The target is a bacterial SCP2 domain-containing protein: MYENAKQVFEEKIATKIKTDPSKAKAIGALVVFHITGAQQGDWTLDCSKEPAILAEGGTEGAKVEVTMSEEDFVKLANGGLNPQMAFLGGKLKVKGDMGLAIKLGQILT

The starting binder is a 117-residue nanobody: QVQLQESGGGLVQAGGSLRLSCAASGSTSRIKVMGWYRQAPGKQRELVAVIEDGKAAYADSVKGRFTISRDNAKNTVYLQMDSLRPEDTAVYYCNALTRDGGWDQYWGQGTQVTVSS

A model of the two together, with the target as the first chain:
């Protein structure tokens, strides 16, 4: 079980893009995550590269920006929250290309 | 591994009703979540409703008008659409999530719903 957003990015997501690059390739675009809460931070996943590049920190020009609290993001990664329920419940907020955001769910989970 | 087939779309007058069906086949025992998306011409695809373990959630634009339900024995999900409006016109897509180390998505081919004024 992951305990914080940094672990989710650096362990779960980093492993997913390495072992199953087809999901990141299908996105093919720059994505920014805004993780909110007491330990807030931005993360960038650049799926326009092969292999995709994960970096701490935000950037401009992302085709999709995803906002979640750290608590909900960790629940999502641990399987305690499915991405569609998170989206409809307002726990996962999306700005930009919704078609790419739908594909992004396969990387986050 | 999972195939989804929608049915029940068509042309309906504003204020009318339609019921969409989506039958799942293949490795259906792993299906945990089923749902409906829609895509209007020139618009992005949007999530409309989802059901997991008998609990449903809806987009704000359809709350109180649409009802999702699932028959687990038939591996079929339904979308009852009441009080239809022209802005509900779209291709409706069935979606399923399976749990196998993570969430994998499967899509149907879509069924057209057209609401005339």
């Amino acid at each position: 079980m992951y305990e914080n957003a940094k672990q989710v990015f650096e362990e779960k997501i980093a492993t997913k893009i390495k072992t199953d690059p087809s999901k990141a390739k299908a996105i093919g675009a720059l994505v920014v995550f805004h993780i909110t809460g007491a330990q807030q931070g931005d993360w960038t996943l650049d799926c326009s590269k092969e292999p995709a590049i994960l970096a701490e920190g935000g950037t401009e020009g992302a085709k999709v920006e995803v906002t979640m609290s750290e608590e909900d993001f960790v629940k999502l990664a641990n399987g305690g929250l499915n991405p569609q329920m998170a989206f409809l419940g307002g726990k996962l907020k999306v700005k930009g290309d919704m078609g790419l955001a739908i594909k992004l769910g396969q990387i986050l989970t | 591994q999972v195939q989804l087939q929608e049915s029940g779309g068509g042309l309906v007058q504003a204020g009318g009703s339609l019921r969409l069906s989506c039958a799942a086949s293949g490795s259906t025992s792993r299906i945990k979540v089923m749902g409906w998306y829609r895509q209007a011409p020139g618009k992005q695809r949007e999530l409309v409703a989802v059901i997991e373990d008998g609990k449903a959630a809806y987009a704000d634009s359809v709350k109180g008008r649409f009802t999702i339900s699932r028959d687990n024995a038939k591996n079929t999900v339904y979308l009852q659409m009441d009080s239809l409006r022209p802005e509900d016109t779209a291709v409706y897509y069935c979606n399923a999530l399976t749990r196998d180390g993570g969430w994998d998505q499967y899509w149907g081919q879509g069924t057209q719903v057209t609401v005339s004024s």

The site is mostly helical. The target's loop residue Asn82 leads into a helix carrying Pro83, Gln84, Met85, Phe87 and Leu88, with Met98, Ile102 and Thr109 extending the surface. The binder's Tyr37 and Asn95 hydrogen-bond to Gln84, while its framework and CDR loops cover the surrounding hydrophobic side chains. Numbering is sequential along each chain, with no antibody scheme applied.

Every structure and binding effect here is computed rather than measured. Each trial mutates the best design so far, the parent, and only improvements are carried forward.

## Trial 1: Ser29Gly

The binder's Ser29, in CDR1, makes no lasting contact with the target. With Ser29Gly, the binder should bind about as avidly as the parent. Glycine makes no steady contact either, so removing the side chain probably leaves the interface undisturbed.

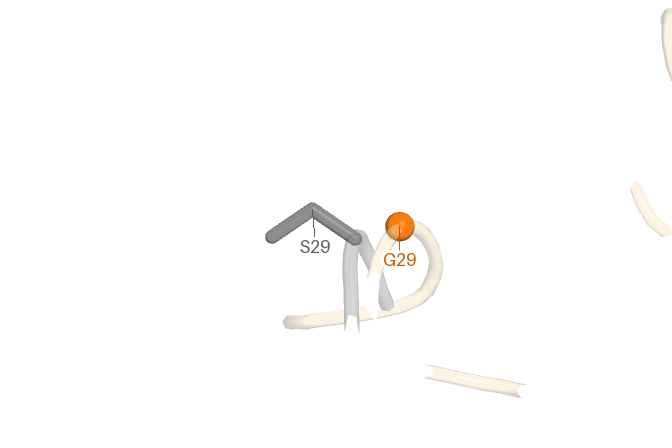
Ser29Gly, with the old side chain in gray and the new in orange; target residues, blue in close-ups, are too distant to appear here. Each close-up shows one of several predicted models, with close polar atoms joined by dashes; the description keeps to bonds found in a majority of the models.

## Trial 2: Val50Ile and Lys55Arg

In the binder's CDR2, Val50 rests against the target's Gln84, Met85 and Leu88, while Lys55 grazes Met85. The complex bearing Val50Ile and Lys55Arg is likely far looser than the parent's. No reliable pose emerges. Isoleucine's extra carbon may crowd the target helix, but the two mutations cannot be judged separately.

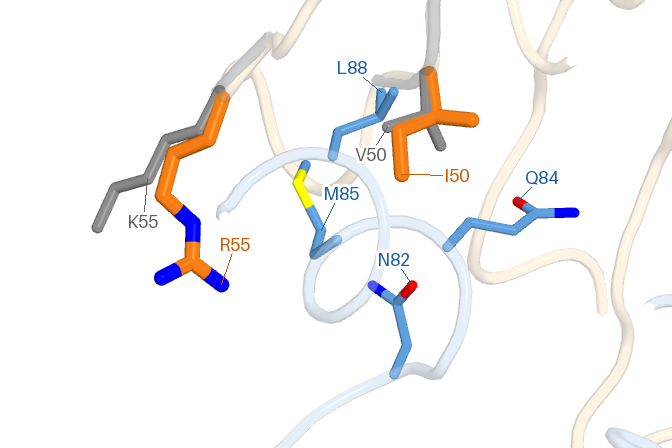
Val50Ile and Lys55Arg laid onto the parent's pose, beside target Asn82, Gln84, Met85 and Leu88.

## Trial 3: Glu52Tyr and Gln105Ser

The binder's Glu52, in CDR2, hydrogen-bonds to target Asn82, and Gln105, in CDR3, brushes target Gln84, Ile102 and Gln106. Together, Glu52Tyr and Gln105Ser are predicted to reduce affinity sharply. The variant cannot be placed with confidence. A bulky ring may spoil the bond to Asn82, though shortening residue 105 could also contribute.

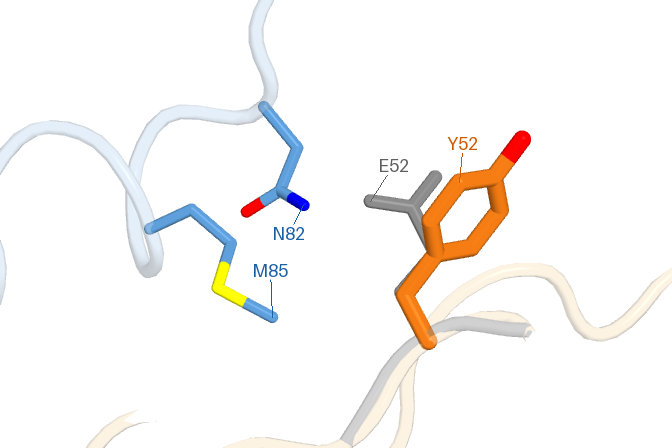
Glu52Tyr laid onto the parent's pose, near target Asn82 and Met85.

## Trial 4: Val50Ile and Arg99Gln

Val50Ile again alters the binder residue facing target Gln84, Met85 and Leu88, now alongside Arg99Gln in CDR3, where the arginine skims target Asn78 and Gly79. Modelled affinity is much lower than the parent's, and the pose is uncertain. The shared Val50Ile is the natural suspect, perhaps because space is tight, but it has not been tested alone.

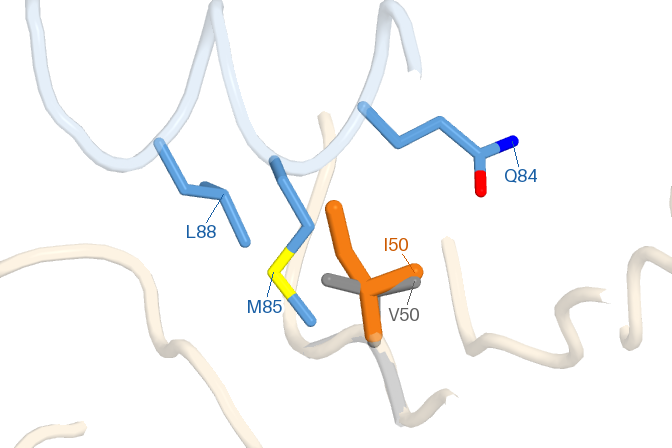
Val50Ile laid onto the parent's pose, with target Gln84, Met85 and Leu88.

## Trial 5: Glu52Phe

Glu52Phe replaces the binder's hydrogen-bond partner for target Asn82 with a nonpolar ring. The binder is expected to bind far less tightly, and it finds no dependable pose. Phenylalanine cannot reproduce glutamate's hydrogen bond, a plausible cause. This also suggests that Glu52Tyr could have been enough to account for trial 3.

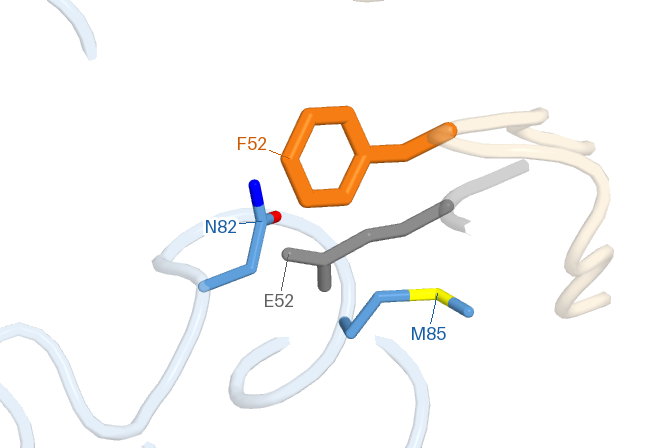
Glu52Phe beside target Asn82 and Met85.

## Trial 6: Glu52Gln

Glu52Gln keeps the shape of the binder side chain that bonds to target Asn82, but turns its carboxylate into a neutral amide. Predicted binding is severely impaired, with no trustworthy pose. Glutamine can still form hydrogen bonds, so bulk and lost polarity cannot explain every result here. All three replacements remove the negative charge, suggesting that the carboxylate itself matters.

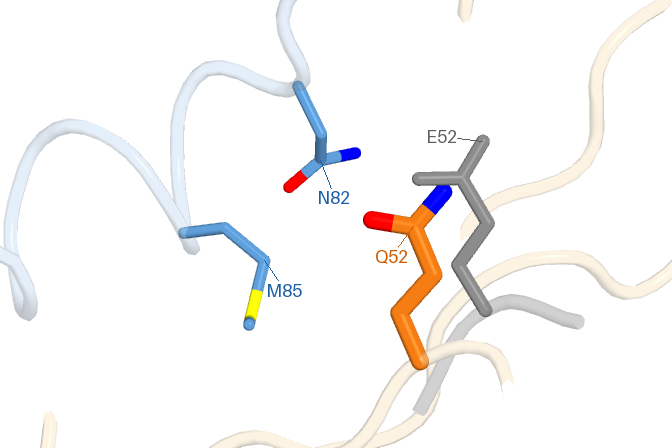
Glu52Gln with target Asn82 and Met85.

## Trial 7: Tyr58Met

The binder's Tyr58, in CDR2, only just reaches target Leu88. The Tyr58Met binder should hold the target about as well as the parent does. Methionine keeps the same glancing contact, so the aromatic ring appears dispensable at this edge of the site.

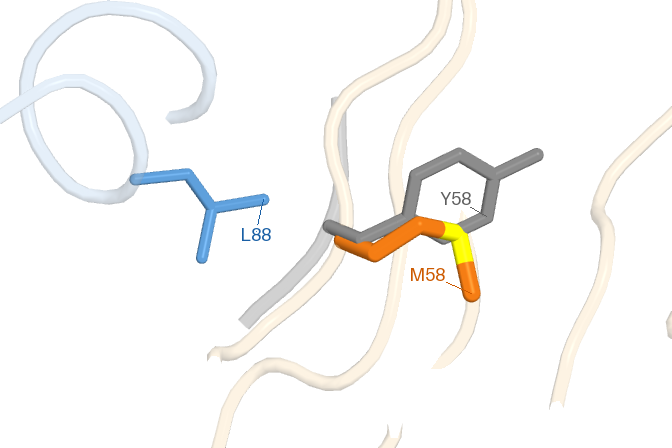
Tyr58Met next to target Leu88.

## Trial 8: Lys55Phe

Lys55Phe puts an aromatic ring where the binder's flexible, charged lysine lightly touches target Met85. The resulting complex is likely looser than the parent's. Without a reliable pose, contacts cannot explain the loss. Phenylalanine often pairs well with methionine, but a nearby methionine is no guarantee of a gain.

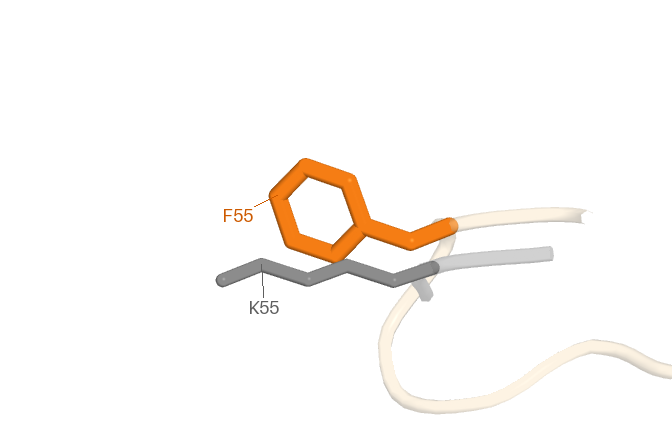
Lys55Phe, with no target residue near enough to draw.

## Trial 9: Tyr58Phe

Tyr58Phe removes the hydroxyl from the binder tyrosine that brushes target Leu88. The substitution is computed to be roughly neutral for affinity. Phenylalanine touches Leu88 just as faintly, and together with the methionine result, this suggests a tolerant position with little influence.

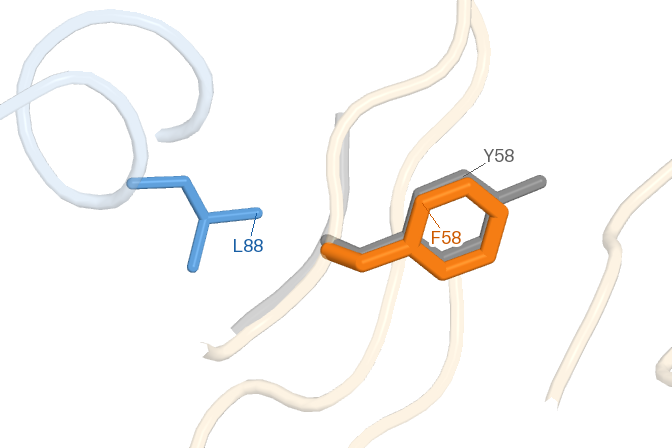
Tyr58Phe next to target Leu88.

## Trial 10: Val33Thr

The binder's Val33, in CDR1, makes marginal contact with target Asn82 and Gln84. With Val33Thr, the binder is expected to bind more tightly, and it becomes the parent.

Thr33 hydrogen-bonds to target Asn82, while the binder's Glu52 loses its own bond to that residue. Threonine keeps valine's branched shape but swaps a methyl for a hydroxyl, which probably suits the neighboring amide without demanding more room. Since one bond replaces another, the contacts only partly explain the gain.

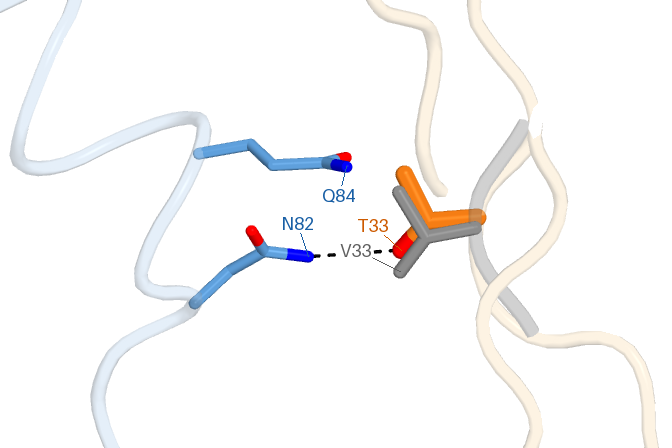
Val33Thr with target Asn82 and Gln84.

## Trial 11: Thr33His

Thr33His exchanges the binder's new partner for target Asn82 for a larger polar ring. Predicted affinity is far below the parent's, and no convincing pose emerges. Histidine can hydrogen-bond too, so the trouble may be shape: this position accommodates compact valine and threonine, but apparently not an imidazole.

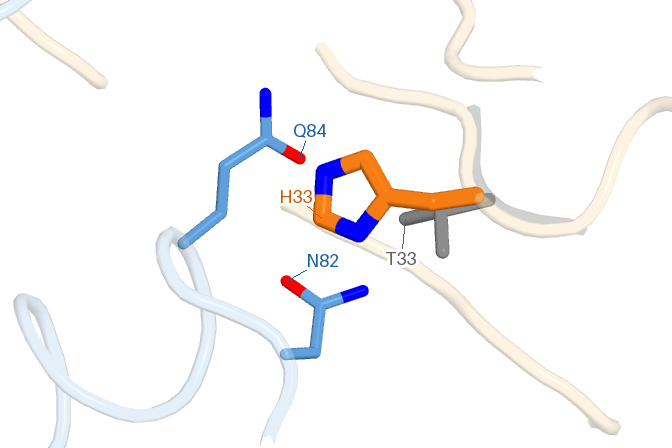
Thr33His laid onto the parent's pose, with target Asn82 and Gln84.

## Trial 12: Trp103Tyr

In the current parent, Trp103 of CDR3 leans on target Thr109. The Trp103Tyr variant shows improved binding in the prediction and becomes the parent.

Tyr103 lies against target Asn82, Pro83 and Thr109, as tryptophan does in the starting design, and the binder's Glu52 regains its hydrogen bond to Asn82. The smaller ring may let this packing coexist with the polar contacts around Thr33.

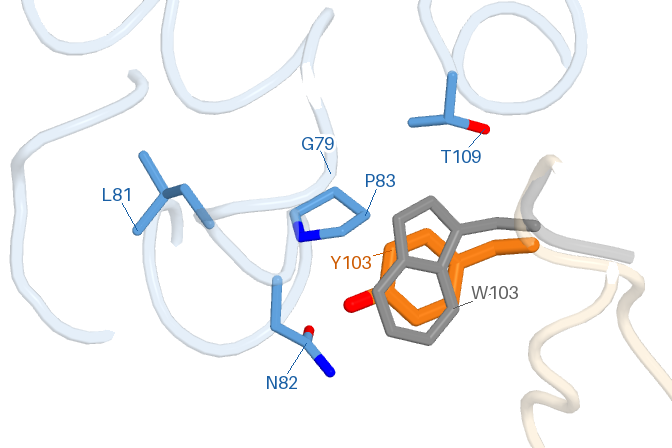
Trp103Tyr among target Gly79, Leu81, Asn82, Pro83 and Thr109.

## Trial 13: Asp104Pro

The binder's Asp104, in CDR3, has no persistent contact with the target. With Asp104Pro, the binder should bind less avidly than the parent. Proline also stays clear, so direct contacts offer no explanation. Its constrained backbone may reshape the loop that presents Tyr103.

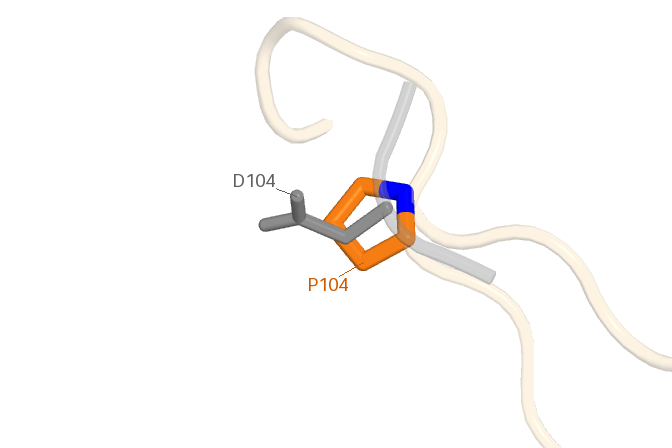
Asp104Pro, with no target residue within drawing range.

## Trial 14: Thr33His and Asn95Leu

The binder's Thr33 hydrogen-bonds to target Asn82, and Asn95, in CDR3, to target Gln84. With Thr33His and Asn95Leu, the complex is likely much looser than the parent's. Its geometry is unresolved. Leucine's side chain cannot hydrogen-bond to Gln84, but Thr33His alone already brings a large predicted loss, so the cost of Asn95Leu is unknown.

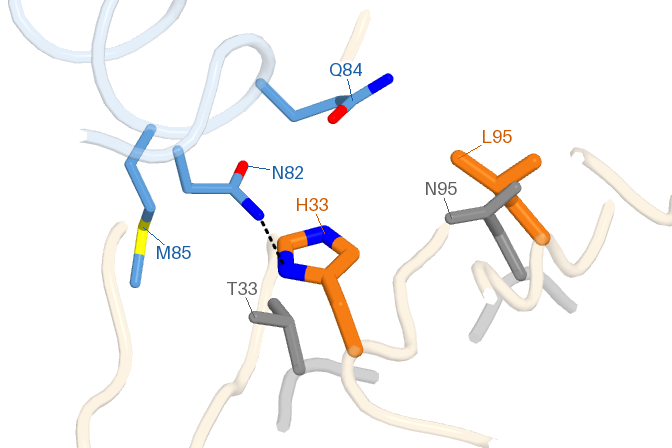
Thr33His and Asn95Leu near target Asn82, Gln84 and Met85.

## Trial 15: Thr28Ser and Gln105Asn

The binder's Thr28, in CDR1, has no steady target contact, while Gln105 grazes target Gln84, Ile102 and Gln106. Thr28Ser and Gln105Asn together enhance predicted affinity, and both are carried forward.

Ser28 remains off the interface, and Asn105 brushes the same residues as before. Each mutation trims a carbon while keeping its polar group, but the contacts do not explain the gain, and neither can be credited alone.

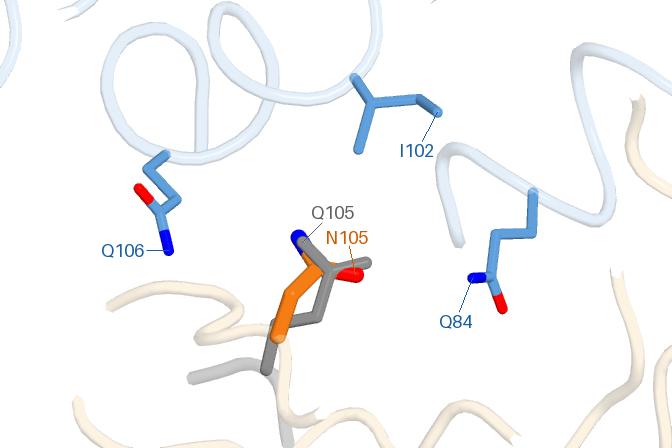
Gln105Asn with target Gln84, Ile102 and Gln106.

## Trial 16: Met34Trp

The binder's Met34, in CDR1, does not consistently touch the target. With Met34Trp, the binder is expected to bind less tightly. Tryptophan gains no stable contact. This residue usually points into a nanobody's core, where a large ring could displace the adjacent Thr33.

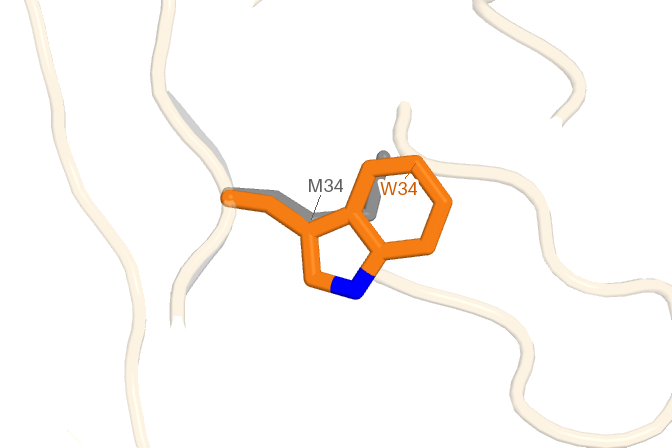
Met34Trp, with no target residue close enough to show.

## The resulting design

The best design comes from trial 15 and carries Thr28Ser, Val33Thr, Trp103Tyr and Gln105Asn: QVQLQESGGGLVQAGGSLRLSCAASGSSSRIKTMGWYRQAPGKQRELVAVIEDGKAAYADSVKGRFTISRDNAKNTVYLQMDSLRPEDTAVYYCNALTRDGGYDNYWGQGTQVTVSS

It is predicted to bind far better than the starting nanobody, with moderate confidence in the modelled interface.

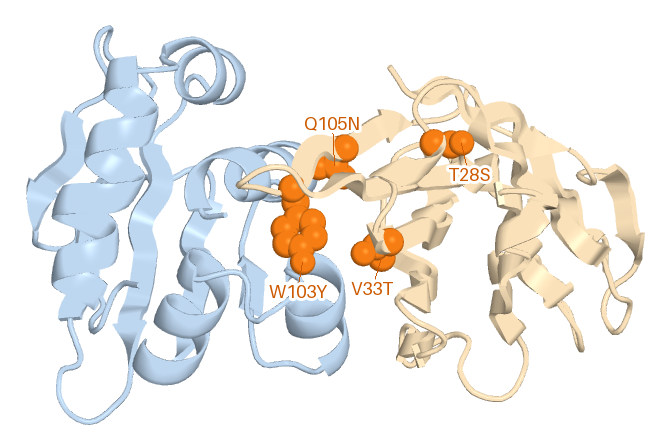
The whole final complex, with the target in pale blue, the binder in pale orange and the mutated side chains as orange spheres.

## What this target wants

The predictions favor well-fitted polar partners for the target's Asn82 and Gln84. For Asn82, that means a compact hydroxyl-bearing threonine at binder position 33 and a negatively charged glutamate at 52. Gln84 takes hydrogen bonds from the binder's Tyr37 and Asn95, though neither is tested in isolation.

Around these bonds, the predictions favor hydrophobic packing without added bulk. The binder's Leu47, Val50, Ala57 and Leu97 cover the target helix from Gln84 to Leu88, and its Tyr37 and Trp107 meet target Ile102. The binder's Gln44 bonds to the target backbone at Gly96 and Met98. With Thr33 present, tyrosine is preferred to tryptophan at binder position 103, where it rests on target Asn82, Pro83 and Thr109 and makes a backbone hydrogen bond to Thr109.

On the binder, the predictions argue against removing Glu52's charge, placing histidine at 33 or phenylalanine at 55, and probably enlarging Val50. They also disfavor Met34Trp and Asp104Pro, which make no steady contact themselves but sit directly beside residues that do.